The target is a DUF4325 domain-containing protein from Moraxellaceae, or possibly one domain of it. Its site combines the N-terminal tail and strand with nearby helices and a loop, and the binder is a 125-residue nanobody.

Target sequence: MSDMIINIATDFYPRPAGRFSSDGEYTGQTFRENFLKPKLKVLQSSVGSHLVIDFTGVTMAGSSFLEEAFGGLVRNDQFSKDFLKKVLIIKSPRRPIIKERIETYIEEA

Starting nanobody: QVQLQESGGGLVQPGGSLRLSCAASGFNFKFQMMSWVRQAPGEGREWVSYILVGNGAAYYADSVKGRFTIARDNVKNTLYLLMDSLKSDDTAVYYCARLVFVTGSTAPLELIDVWGQGTQVTVSS

This is the structural model for those sequences.
């Protein structure tokens, strides 16, 4: 199976913000539930495939958005940390701090 | 509850036109890739068309290119298939379906996670 790719700025929103779906339209909960969770469920039965999260064109990504989207995968959706580390590829070349924050949120969740 | 409900099927003569609709509920429609799949009598399911998230690009099987148009209305949570220049080979049950992902220009059926009930289209003289 080929790698799955989510281009956040084009597929979701260039300035995601907020934690829960009640906070607005383009929140961490909304991104997790509509984009991350369905694709990760498919990848649980795959070998060697990845989910690429591309932050190109994202001009703002708040800590509440990132923690809910990615920490919530462990906390709410019960994906294992080992699985997420193997499968998720974060592309954020202009702002490498985003990748570091996501990795921390997954590890500490 | 996640549901897809098709309508608009019926009997039409060759060369005719038909518009299928699919009402979506129980999920955030605008953030999902959507597709149409058909099954002719005695055949397997065949991918017809898919449309990417938002107002994204539309893709078609070679057998329907130039004759069918997929469209989405994200306000009404409705997917459409506009079928023109219908042929007897287009006779099938047409299913609305939600796609998890696509690779390349075709939609693998194993990546559909929600199916509608289907609507019958019959093209007959």
């Amino acid at each position: 199976m080929s790698d799955m790719i989510i281009n956040i700025a084009t597929d979701f929103y260039p300035r995601p913000a907020g934690r829960f779906s009640s906070d607005g339209e383009y929140t961490g909960q909304t991104f997790r539930e509509n984009f991350l969770k369905p694709k990760l469920k498919v990848l649980q039965s795959s070998v060697g495939s990845h989910l690429v999260i591309d932050f190109t064109g994202v001009t703002m990504a708040g800590s509440s958005f990132l923690e809910e989207a990615f920490g919530g995968l462990v906390r709410n959706d019960q994906f294992s940390k080992d699985f997420l580390k193997k499968v998720l590829i974060i592309k954020s070349p202009r702002r490498p701090i985003i990748k570091e924050r996501i990795e921390t949120y997954i590890e500490e969740a | 509850q996640v549901q897809l409900q098709e309508s608009g099927g019926g009997l039409v003569q060759p060369g005719g036109s038909l518009r299928l609709s699919c009402a979506a509920s129980g999920f955030n429609f605008k953030f999902q890739m959507m597709s149409w799949v058909r099954q002719a009598p005695g055949e397997g399911r065949e991918w017809v068309s898919y449309i990417l998230v938002g107002n994204g690009a539309a893709y078609y099987a070679d057998s329907v290119k130039g004759r069918f148009t997929i469209a989405r209305d994200n306000v009404k949570n409705t997917l459409y298939l506009l079928m023109d220049s219908l042929k007897s080979d287009d006779t099938a049950v047409y299913y609305c379906a939600r796609l998890v992902f696509v690779t390349g220009s075709t939609a693998p059926l194993e990546l559909i996670d929600v199916w509608g009930q289907g609507t019958q289209v019959t093209v007959s003289s």

Numbering runs sequentially along each chain, without an antibody scheme. All structures and binding changes here come from a computer model's view of each variant, and none is measured.

At the start, the binder's CDR1 loop lies against target F12, E25, Y26, T30, N34 and F35. CDR2 meets target D11, while CDR3 covers target S2 to I5, P38, K39 and V42. Each candidate makes one or two replacements in the baseline, the best binder so far, and is compared with it.

## Candidate 1: N28L

Binder N28, in CDR1, grazes target T30 and N34. Is N28L a gain or a loss for binding, in your view?

Prediction: Seemingly a large loss. The model finds no reliable pose. Such faint contacts do not explain this, though asparagine may help shape the loop.

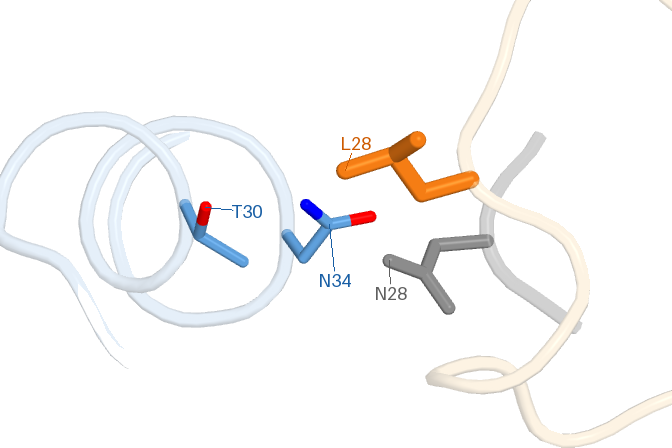
N28L beside target T30 and N34, with the old side chain gray, the new one orange and target residues blue. Throughout, dashed lines are the polar contacts of just the one model drawn; only those that persist from model to model count as bonds in the text.

## Candidate 2: F31T+T103R

Binder F31, in CDR1, nestles among target F12, Y26, T30, N34 and F35, while T103 in CDR3 rests on target S2. Which bin fits F31T+T103R: stronger binder, weaker binder or no change?

Prediction: Much weaker binder, with no convincing placement on the target. Taking a ring out of an aromatic pocket is a plausible cause, but the two replacements cannot be separated.

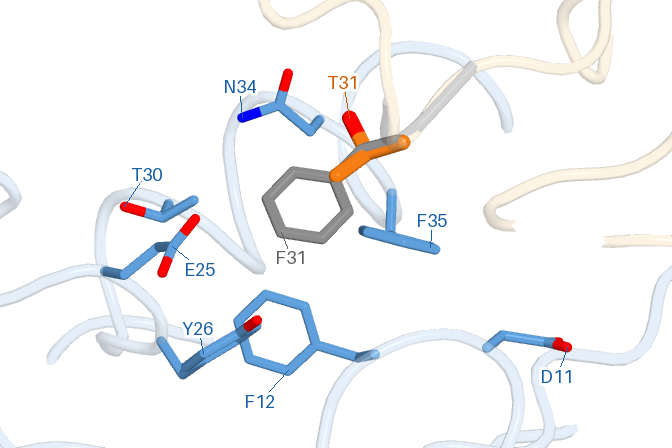
F31T laid onto the baseline pose, with target F12, Y26, N34 and F35.

## Candidate 3: F101V

Binder F101, in CDR3, lies along target D3, M4 and I5. Is F101V an upgrade?

Prediction: No, a downgrade. Valine keeps only the contact with target M4. The reduced contact may matter, or valine's branching near the backbone may fit poorly here.

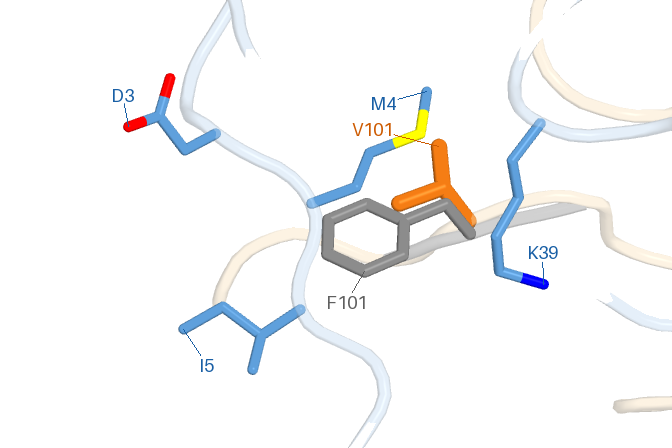
F101V beside target D3, M4, I5 and K39.

## Candidate 4: F31Y+L111F

Binder F31 occupies the aromatic pocket, and L111 in CDR3 brushes target M1 and V42. Is binding lower or higher after F31Y+L111F?

Prediction: Far lower. No dependable complex emerges. The pocket may not accept tyrosine's hydroxyl, or a ring at binder position 111 may crowd CDR3.

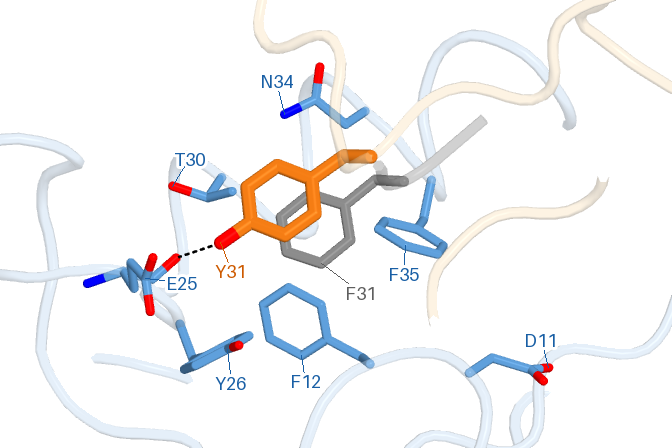
F31Y among target F12, Y26, N34 and F35.

## Candidate 5: V100T

Binder V100, in CDR3, sits against target P38, K39 and V42, and its backbone hydrogen-bonds to that lysine. Would you expect V100T to destabilise the complex?

Prediction: Yes, the complex is likely much destabilised, and its pose becomes uncertain. Threonine has nearly valine's shape, so the probable cost is a hydroxyl placed against a nonpolar surface.

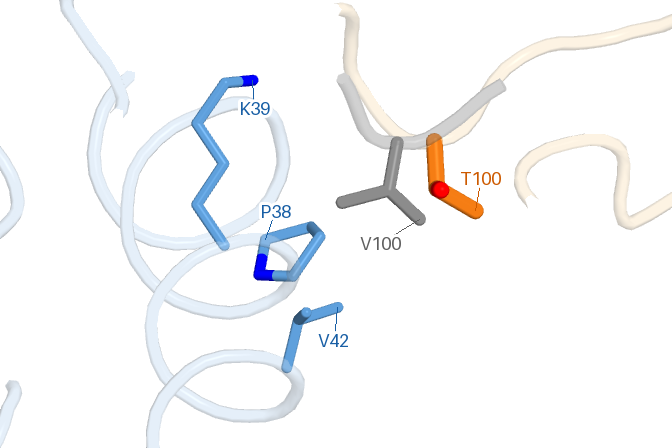
V100T beside target P38, K39 and V42.

## Candidate 6: L111D

Binder L111 makes only glancing contact with target M1 and V42. After L111D, does the nanobody bind more or less avidly?

Prediction: Far less avidly, it seems. The model cannot settle on a pose. The slight contacts hardly account for this, but a charge may disturb hydrophobic packing that supports CDR3.

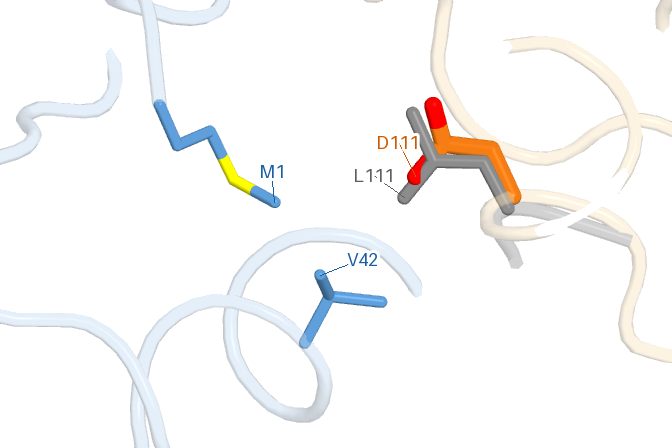
L111D laid onto the baseline pose, near target M1 and V42.

## Candidate 7: K30D+L111N

Binder K30, in CDR1, forms a salt bridge with target E25, and binder L111 skims target M1 and V42. Would you call K30D+L111N a gain or a loss?

Prediction: Seemingly a heavy loss, leaving no trustworthy pose. Aspartate may repel target E25, and asparagine removes a hydrophobic side chain from CDR3. Either could be responsible, and the starting design remains the baseline.

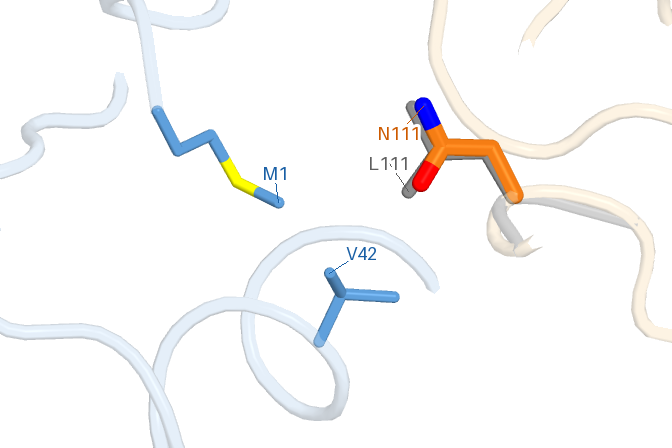
L111N laid onto the baseline pose, near target M1 and V42.

## Candidate 8: L52R+F101A

Binder L52, in CDR2, has no lasting target contact, while binder F101 covers target D3, M4 and I5. Does L52R+F101A give a stronger binder, a weaker binder or no change?

Prediction: Stronger binder, and both replacements enter the baseline. Binder R52 forms a salt bridge with target D11, and binder A101 touches target M4 and K39. Binder V53 also reaches target F35, though binder Q32 loses its hydrogen bond to target N34. The new charge pair is a plausible source of the gain, but neither replacement is tested alone.

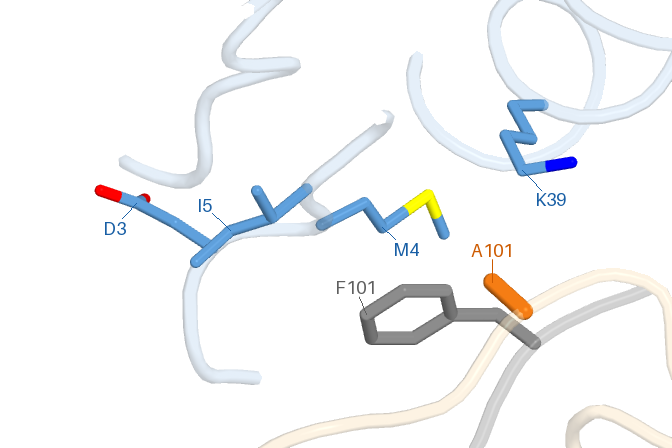
F101A beside target D3, M4, I5 and K39.

## Candidate 9: M33Y

Binder M33, in CDR1, only just reaches target K39. Is M33Y an upgrade?

Prediction: No, a downgrade. The tyrosine merely grazes target D11. Binder R52 gains packing against that aspartate, but binder V53 loses contact with target D11 and F35. The ring seems to displace its neighbour without gaining a firm hold itself.

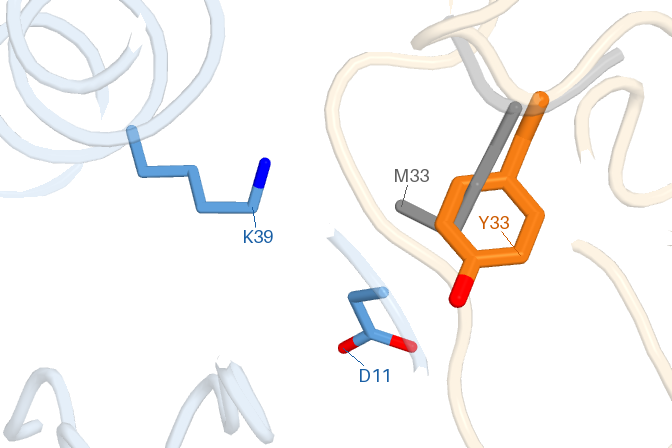
M33Y beside target D11 and K39.

## Candidate 10: N55S

Binder N55, in CDR2, lightly touches target T10. Is binding lower or higher after N55S?

Prediction: Neither; essentially the same, so the baseline keeps asparagine. Serine's backbone hydrogen-bonds to that of target T10. Such a bond needs no particular side chain, and here it brings no evident benefit.

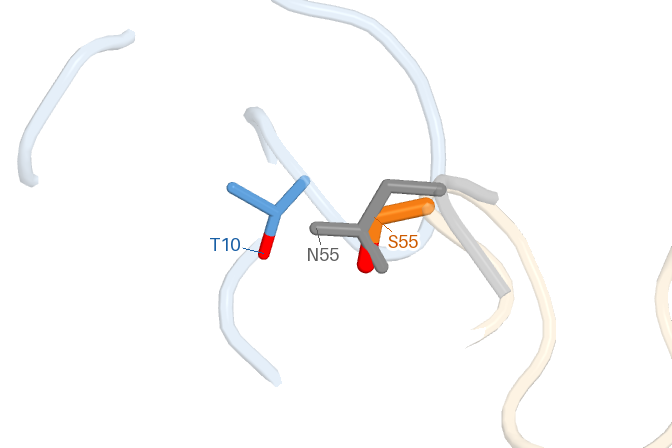
N55S beside target T10.

## Candidate 11: T106V

Binder T106, in CDR3, has no consistent partner on the target. Would you expect T106V to destabilise the complex?

Prediction: No, stability likely stays the same. Valine finds no partner either, which probably explains the indifference. It is not carried forward.

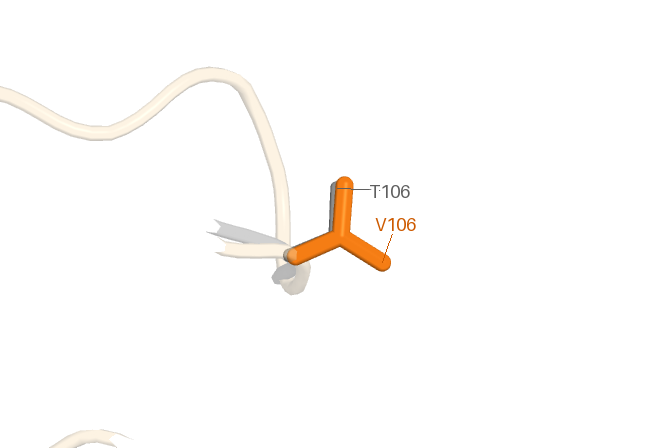
T106V, with no target residue close enough to draw.

## Candidate 12: A101Y

Binder A101 rests against target M4 and K39. After A101Y, does the nanobody bind more or less avidly?

Prediction: Apparently neither; binding looks unchanged, and alanine stays. Tyrosine keeps both contacts, adds target I5 and hydrogen-bonds to its backbone. Binder Q32 regains target N34 and binder L111 meets target V42, but binder V53 and T103 let go of target F35 and S2, respectively. The gains and losses may cancel.

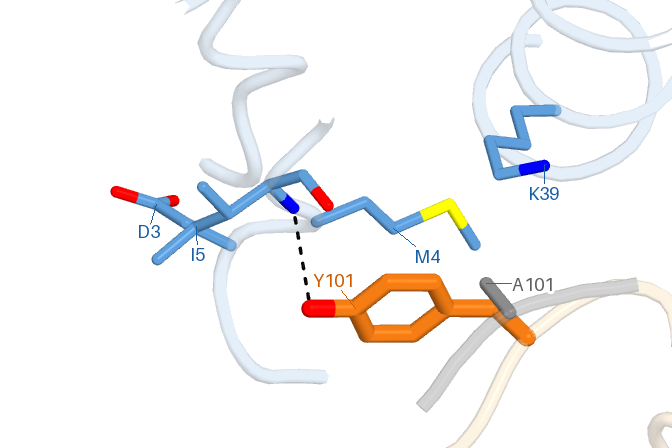
A101Y beside target D3, M4, I5 and K39.

## Candidate 13: K30F+V102L

Binder K30 pairs with target E25, and V102 in CDR3 brushes target D3 and M4. Is K30F+V102L a gain or a loss, in your view?

Prediction: Seemingly a large loss. The phenylalanine only skims target Y26, the leucine holds no stable contact, and binder V100 slips off target V42. Losing the salt bridge is a likely contributor, although V102L may share the blame.

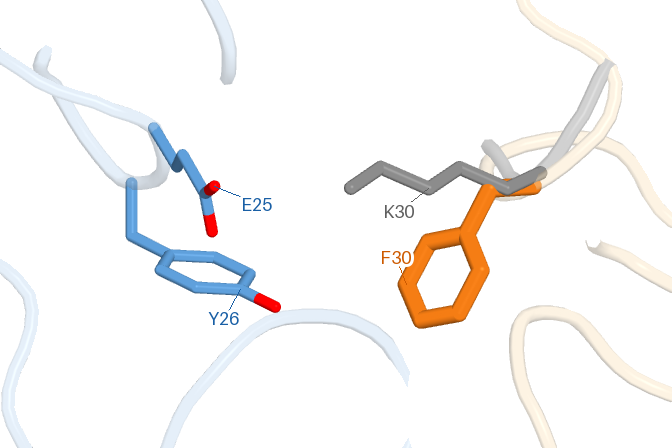
K30F beside target E25 and Y26.

## Candidate 14: F31L

Binder F31 contacts target F12, Y26, T30, N34 and F35. Where does F31L belong: stronger binder, weaker binder or no change?

Prediction: Much weaker binder. Leucine retains only target N34 and F35. Packing also lapses between binder K30, V53 and A101 and target E25, F35 and K39, respectively. Hydrophobicity alone appears insufficient, as the pocket seems to need the reach and flat face of a ring.

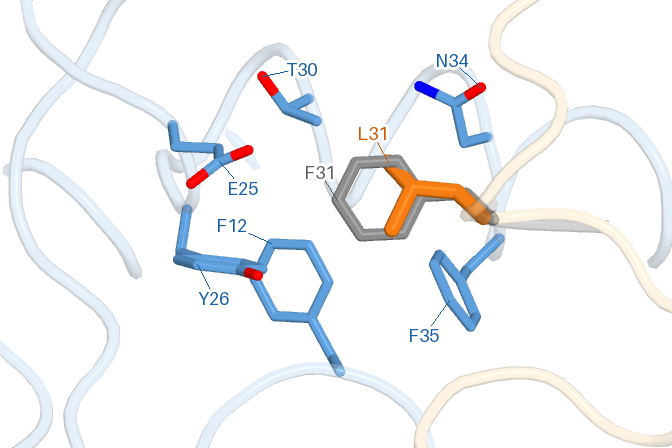
F31L among target F12, Y26, N34 and F35.

## Candidate 15: F31N

Binder F31 sits among the rings of target F12, Y26 and F35. Is F31N an upgrade?

Prediction: No, a steep downgrade, with no well-defined pose. A small polar amide is probably a poor substitute for a phenyl ring in these surroundings.

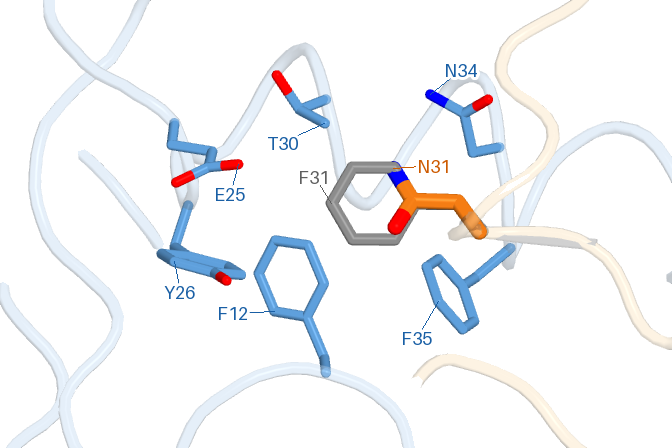
F31N laid onto the baseline pose, with target F12, Y26, N34 and F35.

## Candidate 16: V53P

Binder V53, in CDR2, leans on target D11 and F35. Is binding lower or higher after V53P?

Prediction: Higher, and V53P joins the baseline. Proline keeps both partners. Binder N55 gains a backbone-to-backbone hydrogen bond with target T10, binder Q32 bonds to target N34 again, and binder L111 takes over target V42 from binder V100. Proline restricts the backbone, so it may hold CDR2 in a shape that suits the site.

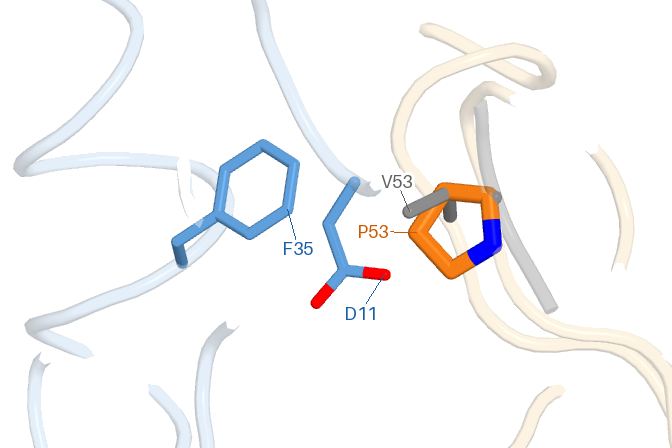
V53P beside target D11 and F35.

## Candidate 17: M33Y

In this baseline, binder M33 has no persistent target contact. Would you expect M33Y to destabilise the complex?

Prediction: No, the complex is likely stabilised, and M33Y enters the baseline. The tyrosine hydrogen-bonds to target D11 and lies against target D11, F35 and K39. Binder V102 pairs backbones with target I5, binder N55 settles against target T10, and binder V100 reclaims target V42 from binder L111. Binder Q32 loses its bond to target N34.

This candidate differs from candidate 9 only by V53P. Proline perhaps shapes CDR2 so that the ring can seat itself without dislodging a neighbour.

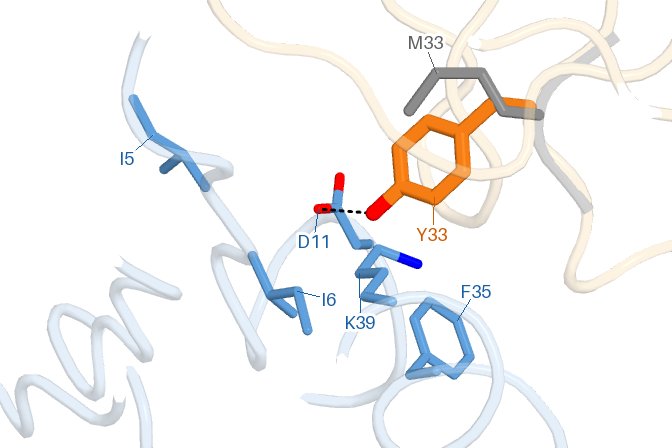
M33Y among target I5, I6, D11, F35 and K39.

## Candidate 18: F31N

Binder F31 still touches target F12, Y26, T30, N34 and F35. With binder Y33 and P53 in place, does F31N make the nanobody bind more or less avidly?

Prediction: Far less avidly, it seems, so phenylalanine stays. A pose forms this time, but asparagine reaches only target N34 and F35, and binder Y33 loses target F35. The added contacts elsewhere apparently cannot make up for an underfilled pocket.

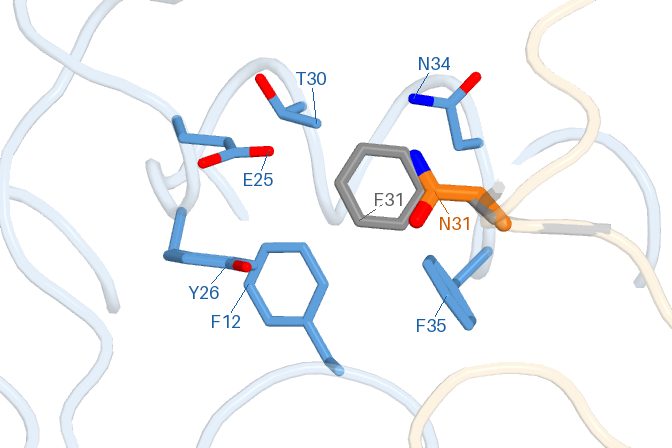
F31N among target F12, Y26, N34 and F35.

## Which design comes out best?

Candidate 17, carrying M33Y+L52R+V53P+F101A, is predicted to bind far better than the start, with a confidently modelled interface.

Final nanobody: QVQLQESGGGLVQPGGSLRLSCAASGFNFKFQYMSWVRQAPGEGREWVSYIRPGNGAAYYADSVKGRFTIARDNVKNTLYLLMDSLKSDDTAVYYCARLVAVTGSTAPLELIDVWGQGTQVTVSS

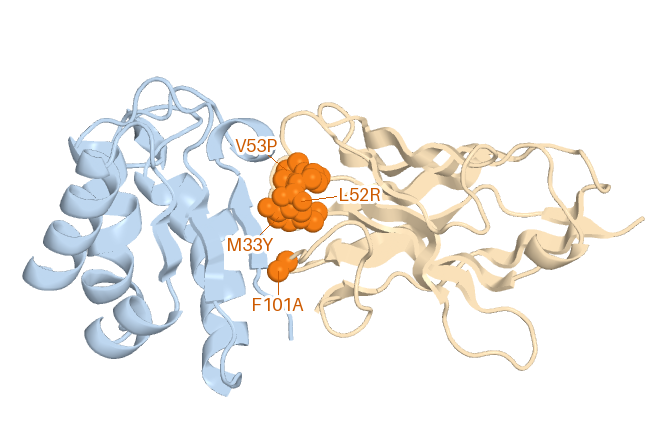
The final complex, with the target pale blue, the binder pale orange and side chains that differ from the start as orange spheres.

## What does this target want from a binder?

The predictions favor phenylalanine at binder position 31, in the pocket lined by target F12, Y26 and F35, and nonpolar valine at binder position 100, against target P38 and V42. They also favor surrounding target D11 with binder Y33 for a hydrogen bond, R52 for a salt bridge and P53 for packing. The tyrosine helps only with the proline present, and the arginine's own contribution is inferred.

Backbone hydrogen bonds from binder G54, N55 and V102 to target D11, T10 and I5, respectively, extend the modelled interface. Binder K30 opposite target E25 looks worth keeping, although it is only ever replaced alongside another residue. There is some freedom elsewhere in the binder: where tested, position 101 takes alanine or tyrosine, 55 asparagine or serine, and 106 threonine or valine.

The predictions argue against smaller or polar side chains at binder position 31, threonine at 100 and valine in place of F101. They also disfavor N28L and L111D, which shows that a residue with little target contact is not necessarily free to change.